Mutating a nanobody against pyruvate-formate lyase-activating enzyme

The target is pyruvate-formate lyase-activating enzyme from Archaeoglobaceae.

Target sequence: MRVISYGGCRVDVGLCNLRCPYCVHLSEETEEVDVERIARALKGCRHVYVGGAEPTVHGDLVDLLRLLKENGSEVTLKTNGLLPRRVEETLPFVDRYVFELKGDFDDVRSVALLSGLSEERARRYVESLMKSIEIARSAGKKIRIWFRAIPEYIDENRFRKMMGRIGKVDEVLVYQFLSKPEWDKPFDDAEMPSYEFVRRLGEIAREYADRVIMVGERREEL

Starting nanobody, numbered sequentially along the chain: QLQLVETGGGLVKPGGSLRLSCVVSGFTFGFVVDAWVRQAPGKELEWVSSIIPGLGLTYYEDSVKGRFTISTDNAKNTLYLQMSSLKPEDTAVYYCARTHLDSDSDYDLHWGQGTQVTVSS

Here is the predicted structure of the unmutated complex.
């Protein structure tokens, strides 16, 4: 498995099927590591988080997840949800899914810009992600929605409409978009949202989830 | 395993100064937020200050702004809180904390054991 890092009860993989302009993972150095070595390093973890770039693009993902379950761990998988068939294959070995949303689903241009896809592919991505969410929900898995708050691409009314389209979930995490000034990407000039904006989105999310978490300049649970 | 150890607490008179240190050992990847939080006796945890070393950004709770300064020394893997103009209401156990910026895991929030700061005449 091509990984950025593993240890401390987490695995951050390299490689992705998207090209988000704000991505910090695709610029990280990676190494090839056997999934058996990764699982051995995570023995004794009650909870393991599998994320980074995009876990579902790795052919050995299911083998890793099985080994983590064999260790007795609860497993959280973070994915962009572009590959519903891959999500379905992980169902026996995942306790909680984290689905990252990219942009406003009613604004295909926002999804395309935030995912690095063409508009045609971005339209299909929204359909695939909604299917991936439904696969996990129908299997009785815990679901967290992970949302990157970028004011140019979302506001309170658009966020409410998008959460209404997704429906009730167990948890929502609202992430304060923090850009690096030295990034040579479409977002190098983007203003970081205020924490107050993140908090307003968090208050909306309370209508759709039992737990709401806000992460950025601080971590807060509502 | 990631470990955080706070030092530098103690007894100080009102108007005095202290510098808290937090030595971080173990392994962390990617963007992190380093923070100081405090807990006064019988009260809930209160966020005090954060630093995002990769962005050079600092944040302060309103009651400490202008009196406290958060900083890091990457060569020593150490987080600092310089406290000045200390008040009795600053009396608390002070903890350092680290979280991964891209983390959505409750299990990526790491805490130290705390250091007592007492501001009293």
């Amino acid at each position: 498995m091509r990984v950025i890092s593993y240890g401390g009860c987490r695995v951050d993989v390299g490689l992705c099927n998207l090209r988000c302009p704000y991505c910090v993972h695709l610029s990280e150095e990676t190494e090839e590591v056997d999934v058996e070595r990764i699982a051995r390093a995570l023995k004794g973890c009650r909870h393991v988080y599998v994320g980074g770039a995009e876990p579902t693009v790795h052919g050995d993902l299911v083998d890793l997840l099985r080994l983590l379950k064999e260790n007795g761990s609860e497993v959280t998988l973070k994915t962009n949800g572009l590959l519903p068939r891959r999500v379905e294959e992980t169902l026996p070995f995942v306790d909680r899914y984290v689905f990252e949303l990219k942009g406003d689903f009613d604004d295909v241009r926002s999804v395309a810009l935030l995912s690095g896809l063409s508009e045609e592919r971005a339209r299909r991505y929204v359909e695939s992600l909604m299917k991936s969410i439904e696969i996990a929900r129908s299997a009785g898995k815990k679901i967290r929605i992970w949302f990157r708050a970028i004011p140019e691409y979302i506001d309170e009314n658009r966020f409410r409409k998008m959460m209404g389209r997704i429906g009730k979930v167990d948890e929502v995490l609202v992430y304060q978009f923090l850009s690096k000034p030295e990034w040579d990407k479409p977002f190098d000039d983007a203003e970081m949202p205020s924490y107050e904006f993140v908090r307003r989105l968090g208050e909306i999310a309370r209508e759709y989830a039992d737990r709401v978490i806000m992460v950025g300049e601080r971590r807060e649970e509502l | 395993q990631l470990q955080l150890v706070e030092t530098g607490g103690g007894l100080v008179k009102p108007g005095g100064s202290l510098r808290l240190s937090c030595v971080v050992s173990g392994f962390t990847f990617g963007f992190v937020v380093d923070a100081w939080v405090r807990q006064a006796p019988g009260k809930e945890l209160e966020w005090v200050s954060s630093i995002i070393p990769g962005l050079g950004l600092t944040y302060y709770e309103d009651s400490v702004k202008g009196r406290f300064t958060i900083s890091t020394d990457n060569a020593k893997n150490t987080l600092y809180l310089q406290m000045s103009s200390l008040k009795p209401e600053d009396t608390a156990v002070y903890y350092c904390a680290r979280t991964h910026l891209d983390s959505d895991s409750d299990y990526d929030l790491h805490w130290g054991q705390g250091t007592q700061v007492t501001v009293s005449s």

All structures and binding effects here are predicted by computation, with none measured in a laboratory.

1. How do L57K in CDR2 and T99I in CDR3 affect the starting nanobody, the initial template? Prediction: The variant ranks about the same, so the template stays. I99 gains packing against target R218, while K57, like the leucine before it, only grazes target M192. The added contact brings no evident net benefit.

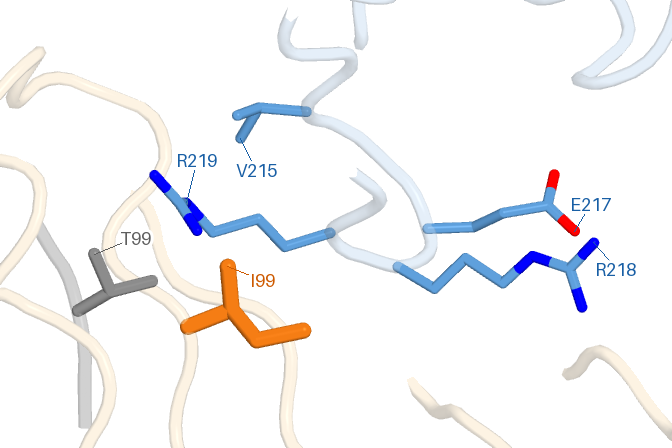
T99I near target V215, E217, R218 and R219, with the old side chain gray, the new one orange and target residues blue. Each close-up shows one of several predicted models, with close polar atoms joined by dashes; the description keeps to bonds found in a majority of the models.

2. What comes of H100N, D104P and S105W, all in CDR3? Prediction: The combination is computed to be favorable and becomes the template. The binder shifts, and P104 lies against target Y49, K78, V98 and W146, giving up aspartate's hydrogen bond to Y49 but keeping the backbone bond to target R144. W105 covers target H47, Y49 and T76, where serine reaches only Y49. Position 100 stays marginal. Nonpolar rings plausibly suit these aromatic-rich strands, though no single mutation can be credited.

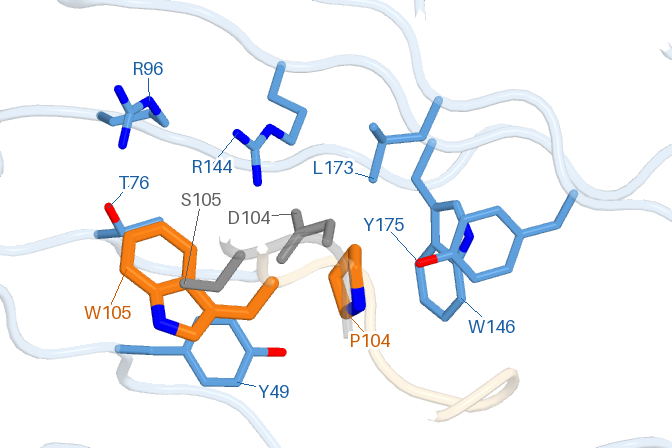
D104P and S105W among target Y49, T76, R144 and W146.

3. What if CDR1 takes F29Y and CDR3 takes L109D? Prediction: The effect is neutral, and neither is kept. Y29 adds hydrogen bonds to target D12 and H25 along with wider packing, and D109 adds a salt bridge to target R219. The cost of stripping water from these polar groups may offset their new bonds.

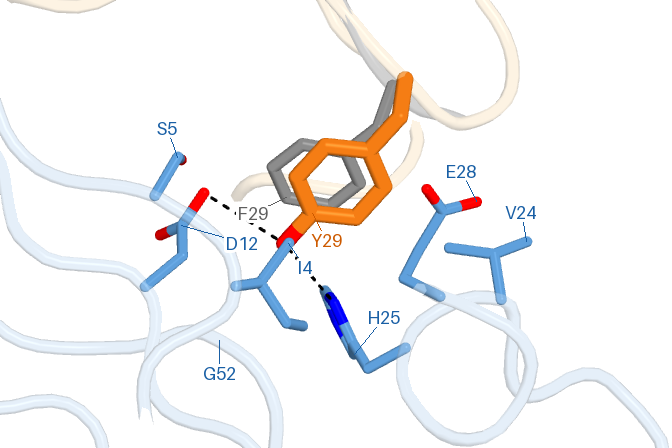
F29Y beside target I4, D12, V24, H25 and E28.

4. How does the binder fare with L55D in CDR2 plus N100L and D106S in CDR3? Prediction: It ranks far lower, leaving the template unchanged. The variant cannot be placed reliably on the target. In the template, L55 skims target L178 and S179, N100 skims target Y175, and D106 has no stable partner, so the old contacts do not explain the drop.

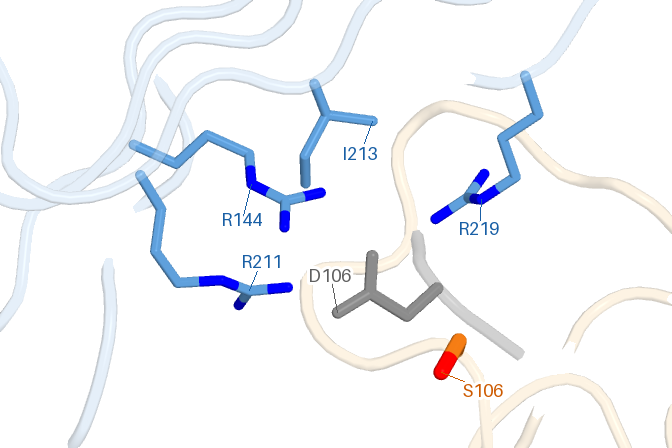
D106S with target R144, R211, I213 and R219.

5. What do S103V and W105P do in CDR3? Prediction: They are computed to be strongly unfavorable and are dropped. V103 rests on target Y49, without serine's hydrogen bonds to target R10 and Y175. P105 meets target L173 and V215 instead of the tryptophan's patch, and binder P104 loses its backbone bond to target R144. Consecutive prolines may distort the loop.

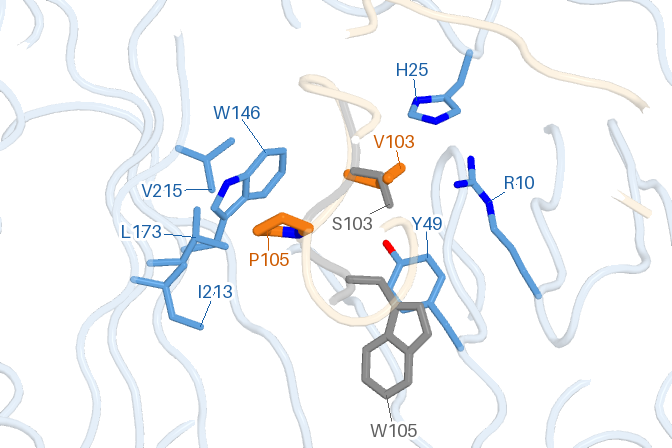
W105P and S103V amid target R10, Y49, L173 and V215.

6. How do F29Y and V33Q in CDR1 combine with P104M in CDR3? Prediction: The variant ranks lower, and the template stands. Y29 again bonds to target D12 and H25, and Q33 bonds to the backbone of target G216 and E217. M104 reaches target E100 but lacks proline's packing on target Y49 and backbone bond to target R144. Those losses may outweigh the added hydrogen bonds.

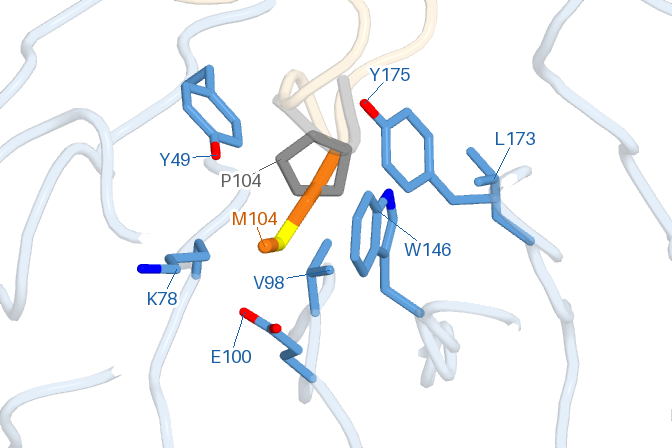
P104M near target Y49, K78, V98, E100 and W146.

7. What follows from Y59E in CDR2 with N100Y in CDR3? Prediction: This pair is computed to be unfavorable and is not retained. E59 loses tyrosine's packing on target E217, and Y100 only brushes target R10. The binder moves, breaking the contacts of its W47 and S50 with target R218 and E217, respectively. Repulsion between the two glutamates could contribute.

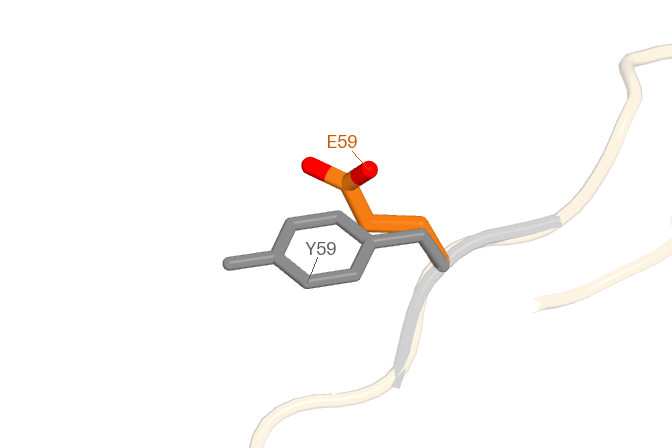
Y59E, with the old binder overlaid on the new pose and no target residue near enough to draw.

8. What about Y59R in CDR2 with W105T in CDR3? Prediction: The pair ranks far lower and is discarded. No dependable binding arrangement emerges. The mutations remove aromatic rings from target E217 and from target H47, Y49 and T76, so lost packing at both sites is a likely cause.

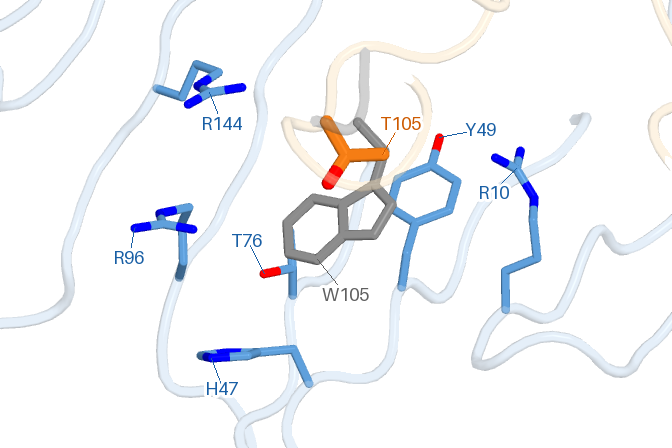
W105T with target H47, Y49 and T76.

9. Where do F31L in CDR1 and S103W in CDR3 leave the design? Prediction: It ranks lower, so the template holds. L31 lacks phenylalanine's contact with target L178. W103 leans on target R10 instead of hydrogen bonding to it, and the backbone bond to target Y175 disappears. As with S103V, this suggests that a small polar residue fits here.

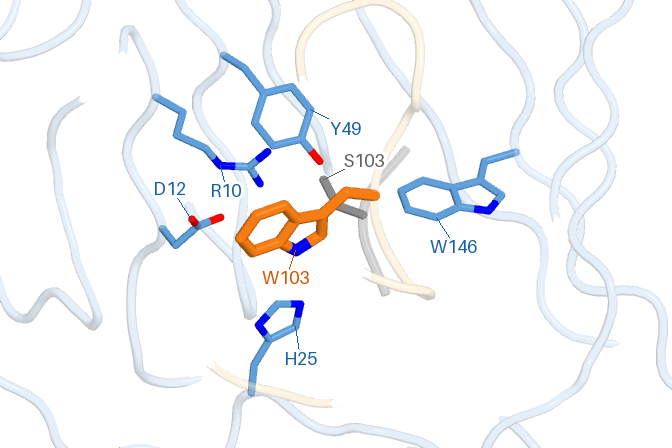
S103W beside target R10, D12, H25, Y49 and W146.

10. What is the effect of P53S in CDR2 and Y107G in CDR3? Prediction: The variant ranks higher, and both mutations enter the template. Neither position holds a lasting target contact before or after, so direct contacts do not explain the gain. A freer backbone might let the loops settle more comfortably.

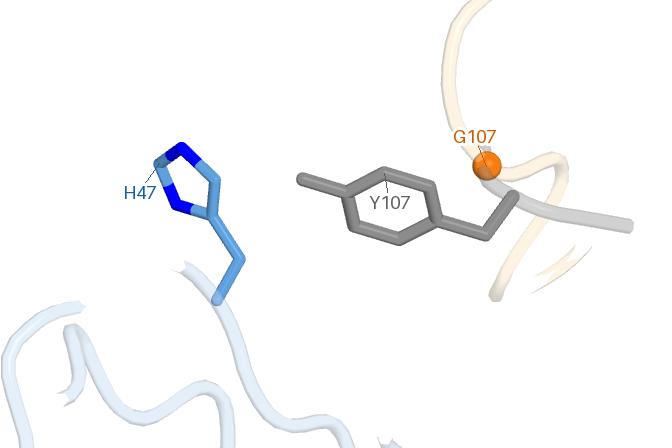
Y107G near target H47.

11. How does the template respond to Y59V in CDR2 and W105I in CDR3? Prediction: The change is computed to be unfavorable and is set aside. V59 still touches target E217, but I105 keeps only target Y49, where this template's tryptophan also reaches target T76. Smaller side chains may cover too little surface, despite a new salt bridge from binder D108 to target R96.

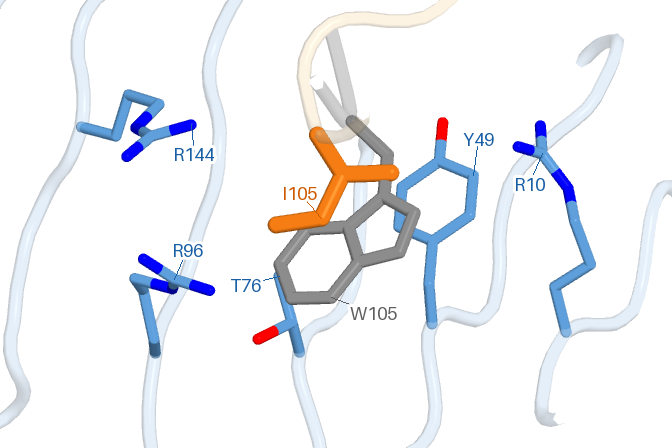
W105I beside target Y49, T76 and R96.

12. What happens with D102T and D106F in CDR3? Prediction: The result ranks far lower and is not kept. Its position on the target is uncertain. In the current template, D102 forms a salt bridge with target R148, and D106 with target R144 and R219. Removing both charges, and placing phenylalanine among arginines, probably suits this basic surface poorly.

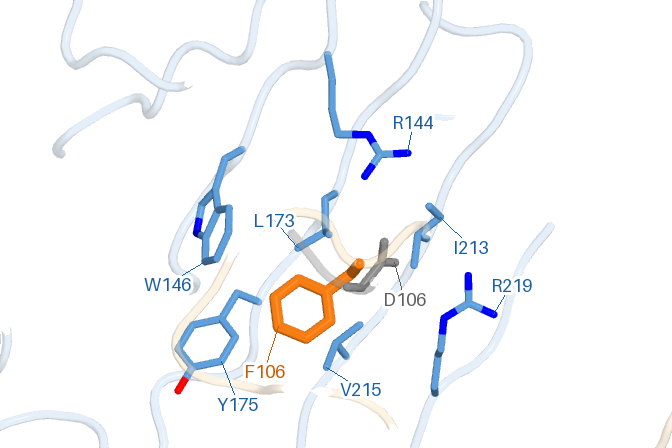
D106F among target R144, W146, L173 and R219.

13. How do I52F and Y59N play out in CDR2? Prediction: Together they are computed to be strongly unfavorable, and the template remains. F52 keeps isoleucine's contact with target L178 and adds target G216 and E217, while N59 still meets E217. The contacts leave the fall unexplained, though crowding at 52 or losing the ring at 59 could matter.

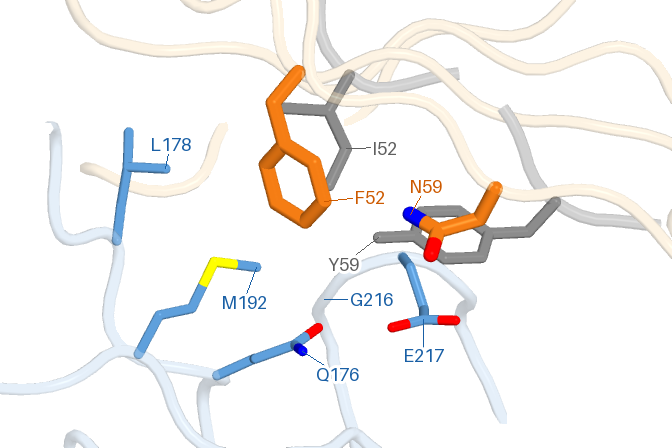
I52F and Y59N near target L178, G216 and E217.

14. What results from T99E and W105Y in CDR3? Prediction: The variant ranks far lower, and neither mutation carries forward. E99 trades packing on target Y175 for a salt bridge with target R219. Y105 retains target Y49 but misses target T76. Tyrosine may be too small for this patch, or a charge beside target V215 may be costly to bury.

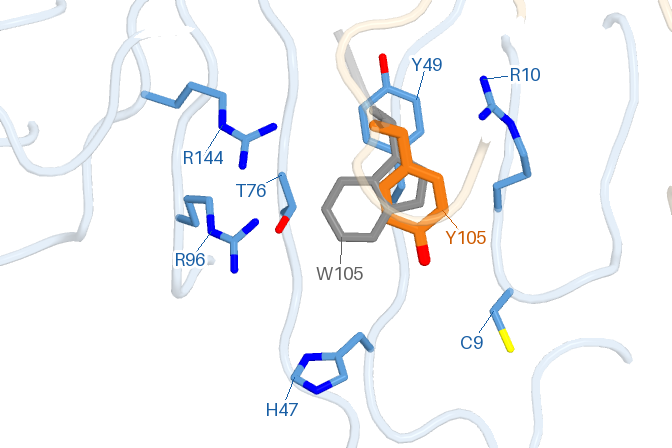
W105Y with target H47, Y49 and T76.

15. What do V33L in CDR1 and D102W in CDR3 bring? Prediction: They are computed to be favorable and join the template. L33 packs against target R218, whereas valine only grazes target G216. W102 stays on target V24 without aspartate's salt bridge to target R148. Binder F29 also gains target I4, and binder W105 gains target V48. Broader packing may explain the gain. The charge at 102 appears dispensable, which points tentatively to D106F in variant 12.

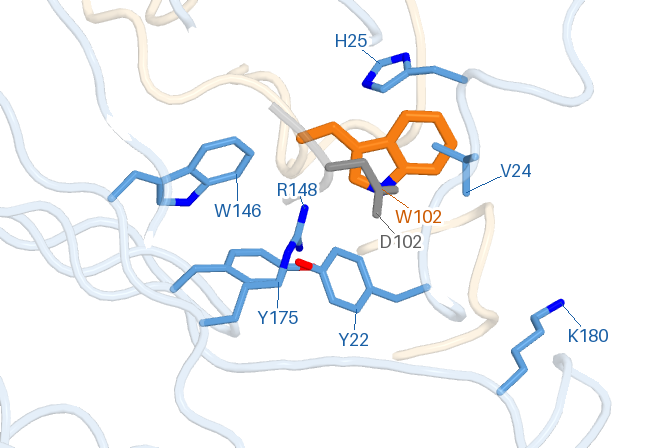
D102W near target V24, H25, R148 and Y175.

The best design is variant 15, which ranks far higher than the start and has a confidently predicted interface. It carries V33L, P53S, H100N, D102W, D104P, S105W and Y107G.

Final sequence: QLQLVETGGGLVKPGGSLRLSCVVSGFTFGFVLDAWVRQAPGKELEWVSSIISGLGLTYYEDSVKGRFTISTDNAKNTLYLQMSSLKPEDTAVYYCARTNLWSPWDGDLHWGQGTQVTVSS

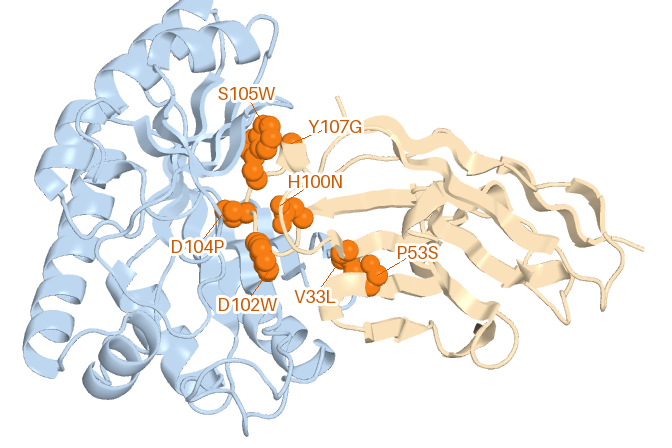
The whole final complex, with the target pale blue, the binder pale orange and side chains that differ from the start as orange spheres.

What does this target want from a binder? The predictions favor a CDR3 that lays nonpolar rings across the target's strands: P104 against Y49, K78, V98 and W146, with its backbone bonded to R144, and W105 against C9, H47, V48, Y49 and T76. Around these they favor polar partners for the target's arginines: small S103 and acidic D108 for R10, and acidic D106 for R144, R211 and R219.

On the target's loops, the preferred contacts are mostly aromatic or aliphatic. Binder L33 and W47 meet target R218, binder W102 meets target V24, and binder Y59 meets target E217, whose backbone bonds to binder S50.

The predictions argue against shrinking binder W105 or Y59, replacing P104, making S103 hydrophobic or removing the charge of D106. Extra hydrogen bonds and salt bridges do not reliably improve predicted binding. Because every variant combines mutations, these preferences for individual positions remain inferences.